The target is an Hpt domain-containing protein from Derxia, and the sequence shown may be just one domain of it. The site is a largely helical surface with a loop at its edge, and the binder is an antibody Fv.

Target sequence: MLSRDNPPVFDPAALDRLRIPVGAGQVPLVVTTLRLFIETTPKLANDVIRGLRDGDVDTTRLAAHTLKSNSAIVGAEALAALARDIELKARDGKLESAVASRFEKLYAESVAKLVGALADESRKAGIG

Starting binder: VH: EVQLVESGGGLVQPGGSLRLSCAASGFTFDDYSMTWVRQAPGKGLEWVSYIMKYPFLKYYADSVKGRFTISRDNSKNTLYLQMNSLRAEDTAVYYCARGRSTESIWVLGVWGQGTLVTVSS VL: DIQMTQSPSSLSASVGDRVTITCQASQDVYIFLNWYQQKPGKAPKLLIYDANNLQTGVPSRFSGSGSGTDFTFTISSLQPEDIATYYCQQSLVLPLTFGQGTKVEIK

Numbering runs sequentially along each chain, and binder residues are marked heavy or light. All structures and binding outcomes here are model predictions, so experiments might show something different.

## Design 1: light 32 and 92

Are light F32D and L92V predicted to make this binder stickier to the target? No, far less sticky. In the parent sequence, light F32 rests against target V27 and R35, while light L92 touches target S122 and hydrogen-bonds through its backbone to target R35. The variant cannot be placed reliably. Lost aromatic packing is a plausible cause, but either mutation could be responsible.

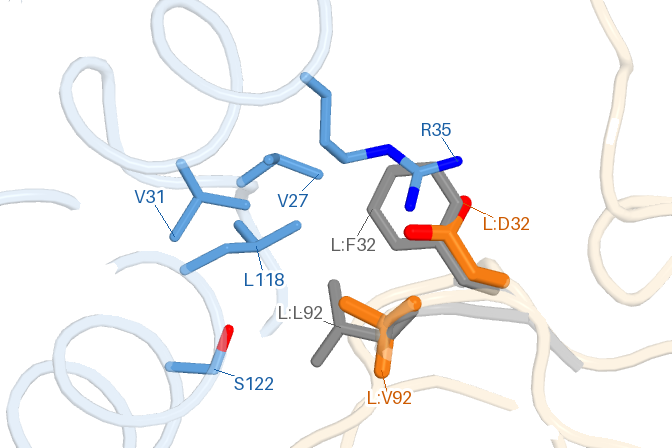
Light F32D and L92V are laid onto the parent pose near target V27, R35 and S122, with old side chains gray, new ones orange and target residues blue. The close-ups each come from a single predicted structure, whose polar contacts are dashed; the text goes by what most predictions agree on, which may be fewer bonds.

## Design 2: heavy 52

Is the heavy M52L variant expected to bind worse? No, about equally. Methionine lies against target P42, whereas leucine only grazes target I38 and V111. Contacts elsewhere come and go, perhaps balancing out, and the parent sequence keeps methionine.

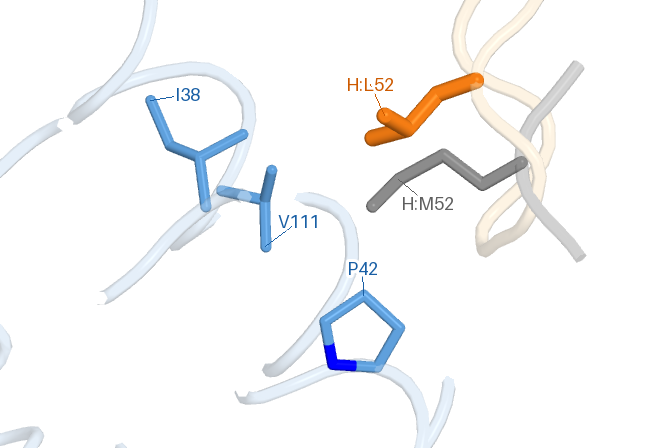
Heavy M52L is shown with target I38, P42 and V111.

## Design 3: heavy 105 and light 30

Is predicted binding improved by heavy I105N and light Y30P? It appears not; it worsens sharply. Heavy I105 normally meets target I38, and light Y30 covers target V27, P28, V31 and A125. No dependable pose emerges for the variant. Polar asparagine and compact proline may each be a poor partner for these nonpolar surfaces.

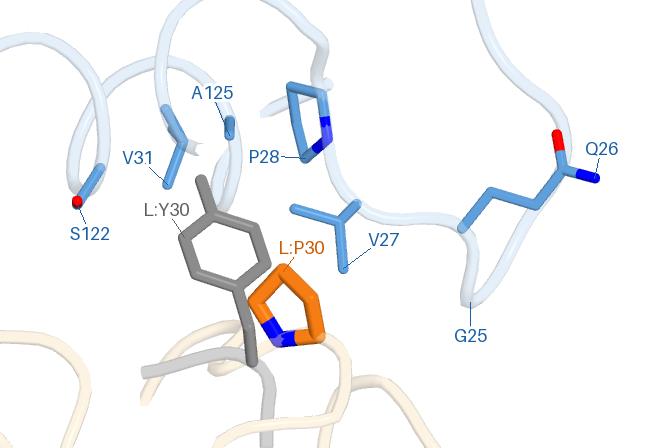
Light Y30P is shown with target V27, P28, V31 and A125.

## Design 4: heavy 105 and light 94

Does heavy I105P with light L94V help modelled binding, hurt it, or prove neutral? It is neutral, and neither mutation is kept. Proline gives up the contact with target I38, while light 94 just brushes target V115 before and after. The isoleucine contact therefore seems dispensable in this setting.

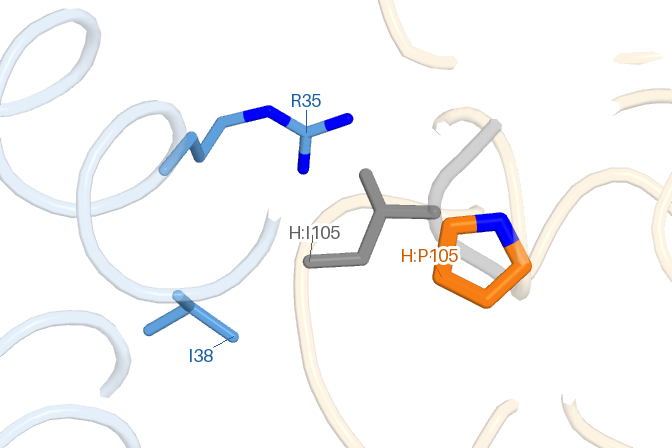
Heavy I105P is shown with target R35 and I38.

## Design 5: light 32 and 92

Is predicted binding diminished by light F32K and L92T? Yes, greatly. The original residues contact target V27, R35 and S122, but the variant's placement is uncertain. Lysine might repel target R35, yet the design with aspartate here also fares badly. Losing the ring, the leucine or both better fits the two results.

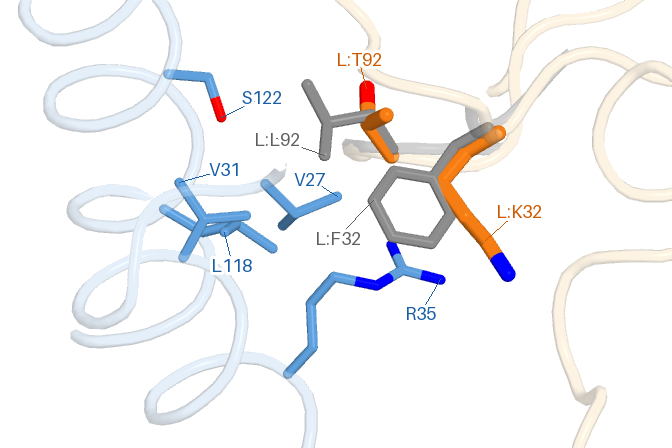
Light F32K and L92T are laid onto the parent pose near target V27, R35 and S122.

## Design 6: light 92 and 93

Do light L92T and V93F make the modelled binder stickier? No, much less sticky. In the parent sequence, light L92 engages target R35 and S122, and light V93 sits against target L118 and A119. Without a trustworthy new pose, the cause is conjecture: threonine may unsettle the loop, or phenylalanine may crowd the target helix.

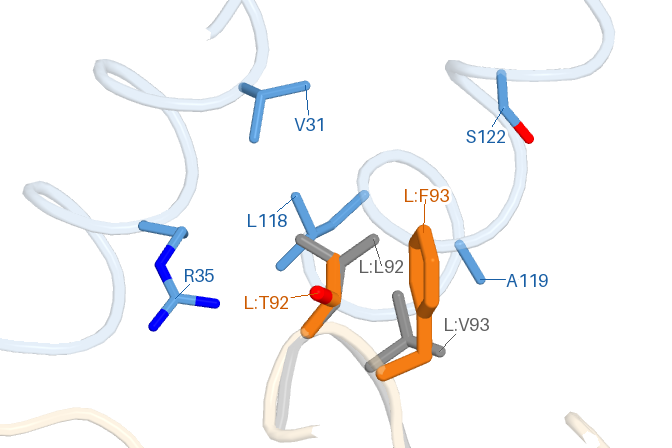
Light L92T and V93F are shown with target R35, L118, A119 and S122.

## Design 7: light 27 and 30

Is the variant with light Q27D and Y30N expected to bind worse? Yes, far worse. Light Q27 only skims target A119 and R123, while light Y30 covers the nonpolar patch around target P28. The variant has no reliable pose. Losing that ring, as in design 3, is the likelier cause, though neither design isolates it.

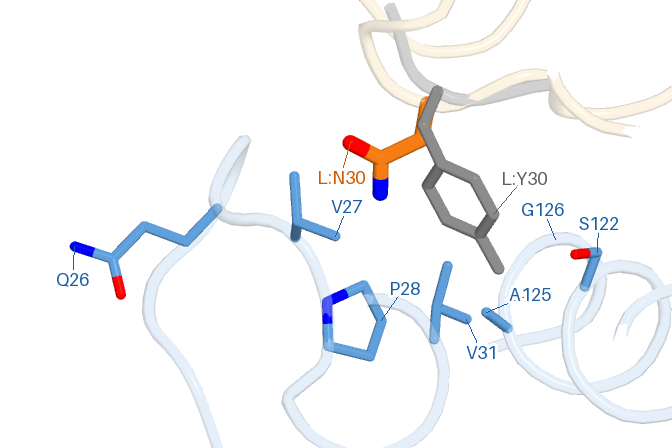
Light Y30N is shown with target V27, P28, V31 and A125.

## Design 8: light 30 and 93

Is predicted binding improved by light Y30F and V93I? It appears so, and both join the parent sequence. Light F30 keeps target P28, V31 and A125, while its contact with target V27 passes to light I31. Light I93 retains target L118 and A119, and heavy Y54 gains target A45. Both mutations add hydrophobic character with little change of shape, which probably suits these patches, but their shares are unknown.

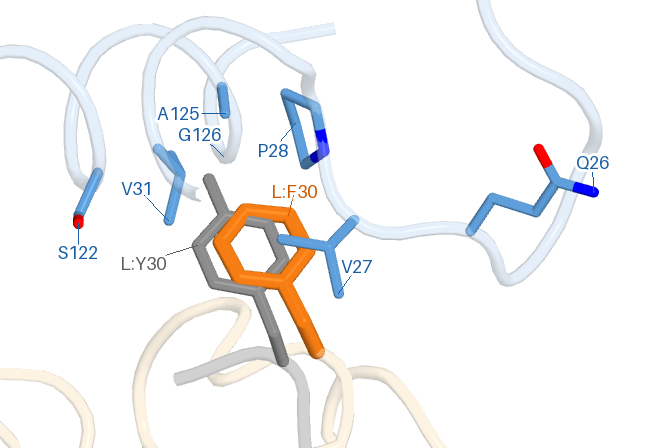
Light Y30F is shown with target V27, P28, V31 and A125.

## Design 9: heavy 57

How does heavy L57W rate for predicted binding: helpful, harmful or neutral? Very harmful. Leucine touches target A108 and V111, but tryptophan holds only the former. Heavy Y54 also loses target A45, and heavy E103 comes near the similarly negative target E39. The bulky ring may be pushing the heavy chain out of position.

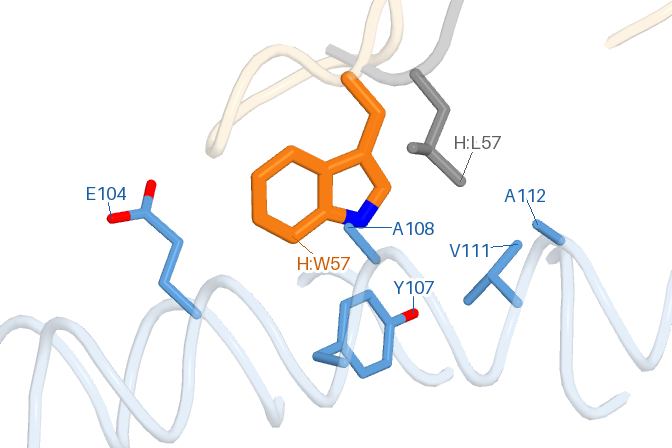
Heavy L57W is shown with target A108, V111 and A112.

## Design 10: heavy 59 and light 92

Is computed binding diminished by heavy Y59R and light L92V? Yes, severely. Heavy Y59 leans on target V115, which arginine scarcely reaches. Light V92 loses the backbone hydrogen bond to target R35 and the packing against target S122, and light I31 leaves target V27. Valine has the same backbone groups as leucine, so the loop presumably shifts, though either mutation may contribute.

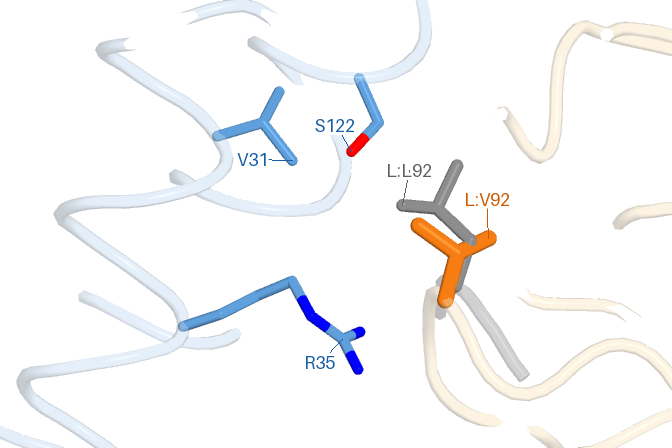
Light L92V is shown with target V31, R35 and S122.

## Design 11: heavy 54 and light 32

Are heavy Y54F and light F32Y predicted to make the binder stickier? Yes, stickier, and both are carried forward. Heavy Y54 contacts target A45, N46 and I49 and hydrogen-bonds to target E104. Phenylalanine gives up that bond but adds packing against target P42, E104 and Y107, perhaps seating better without the hydroxyl. Light Y32 keeps target V27 and R35. The gain belongs to the pair.

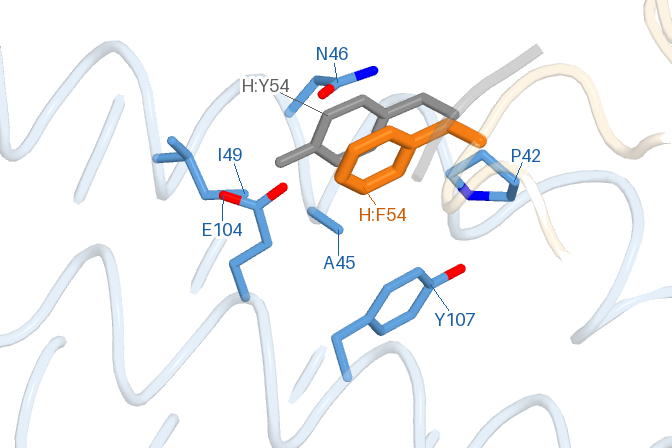
Heavy Y54F is shown with target P42, I49, E104 and Y107.

## Design 12: heavy 54 and 103

Is the variant with heavy F54S and E103Y expected to bind worse? Yes, worse. Of phenylalanine's partners, serine retains only target N46. Heavy Y103 settles against target T40, which glutamate merely grazes, and heavy L57 trades target A112 for A108. The new packing probably cannot make up for the lost ring.

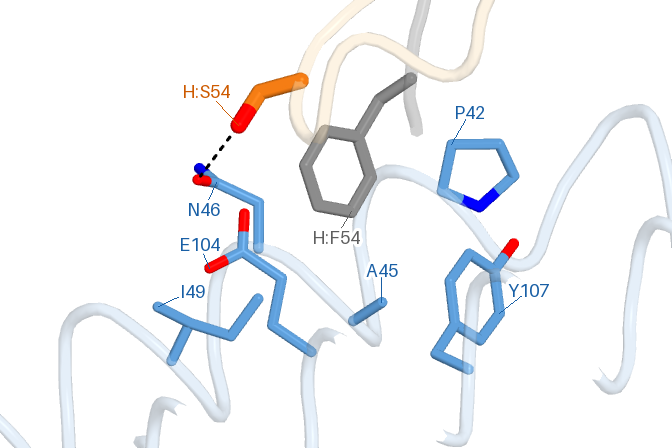
Heavy F54S is shown with target P42, N46, I49 and Y107.

## Design 13: heavy 54

Is modelled binding improved by heavy F54W? It appears not; it worsens. Tryptophan keeps target A45, N46, I49, E104 and Y107 but loses target P42. This suggests that the space between these helices rewards a ring that fits over one that is simply larger.

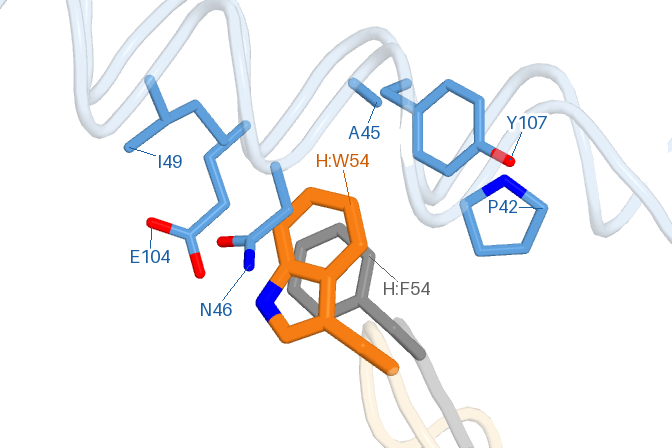
Heavy F54W is shown with target P42, N46, I49 and Y107.

## Design 14: light 31

Is light I31L helpful, harmful or neutral for predicted binding? Neutral, so isoleucine stays. Leucine lets go of target V27, while heavy K53 gains a hydrogen bond to the backbone of target E39. These changes may cancel, or both may matter little.

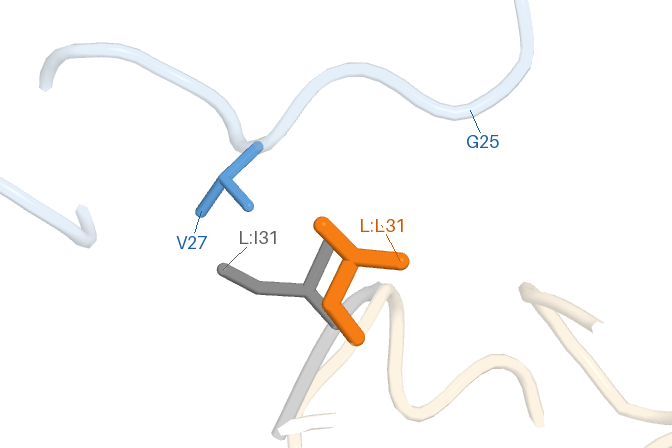
Light I31L is shown with target G25 and V27.

## Design 15: heavy 53

Is predicted binding diminished in the heavy K53W variant? No, it is enhanced, and the mutation enters the parent sequence. Lysine touches target P42, whereas tryptophan spreads across target P42, K43 and N46. Heavy E103 also gains contact with target E39. The broad ring probably buries more surface, and removing a positive charge near target K43 may help too.

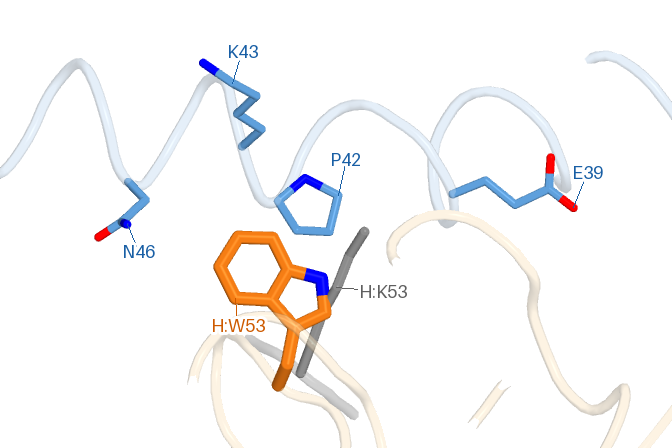
Heavy K53W is shown with target E39, P42, K43 and N46.

## Design 16: heavy 105 and 106

Do heavy I105P and W106R make the modelled binder stickier? No, far less sticky. Heavy I105 now contacts target R35, I38 and E39, and proline retains only the last. Heavy R106 abandons tryptophan's packing against target L118, forming a salt bridge with target E39 but approaching the positive target R35. Since proline is tolerated in design 4, arginine is the stronger suspect, although that parent sequence differs.

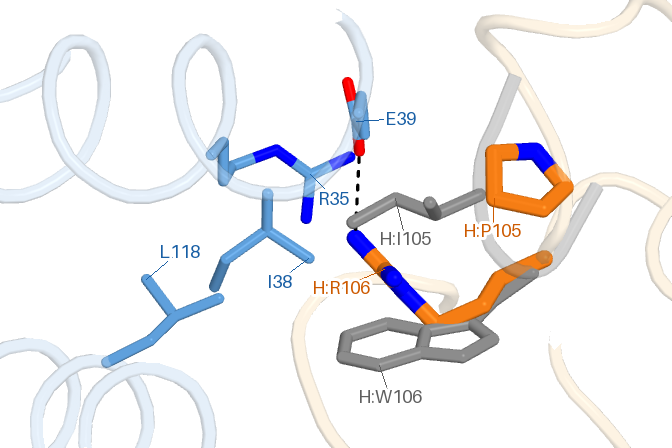
Heavy I105P and W106R are shown with target R35, I38, E39 and L118.

## What this target wants

The best overall is design 15, predicted to bind far better than the start. It carries heavy K53W and Y54F with light Y30F, F32Y and V93I.

Final binder: VH: EVQLVESGGGLVQPGGSLRLSCAASGFTFDDYSMTWVRQAPGKGLEWVSYIMWFPFLKYYADSVKGRFTISRDNSKNTLYLQMNSLRAEDTAVYYCARGRSTESIWVLGVWGQGTLVTVSS VL: DIQMTQSPSSLSASVGDRVTITCQASQDVFIYLNWYQQKPGKAPKLLIYDANNLQTGVPSRFSGSGSGTDFTFTISSLQPEDIATYYCQQSLILPLTFGQGTKVEIK

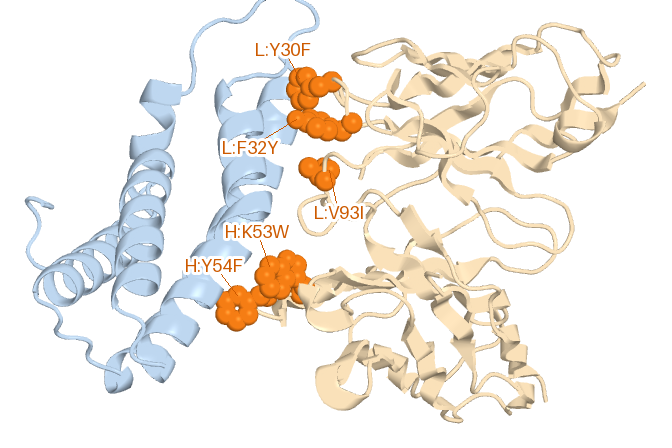
The final complex shows the target in pale blue, the binder in pale orange and side chains that differ from the start as orange spheres.

On the heavy chain, the predictions favor tryptophan at 53 over target P42, K43 and N46, and phenylalanine at 54 between the helices bearing target I49 and Y107. They also favor keeping heavy L57, Y59 and W106 along the hydrophobic strip of target V111, V115 and L118.

On the light chain, they favor aromatic rings at 30 and 32 near target V27, P28 and R35, and isoleucine at 93 against target A119. Light S91 and L92 supply backbone hydrogen bonds to target R35, and every design replacing that leucine fares much worse, though always with a second mutation.

Heavy 52 and light 31 and 94 tolerate the conservative swaps tried. The predictions argue against tryptophan at heavy 54 or 57, and against trading the interface's aromatic rings for small or charged side chains.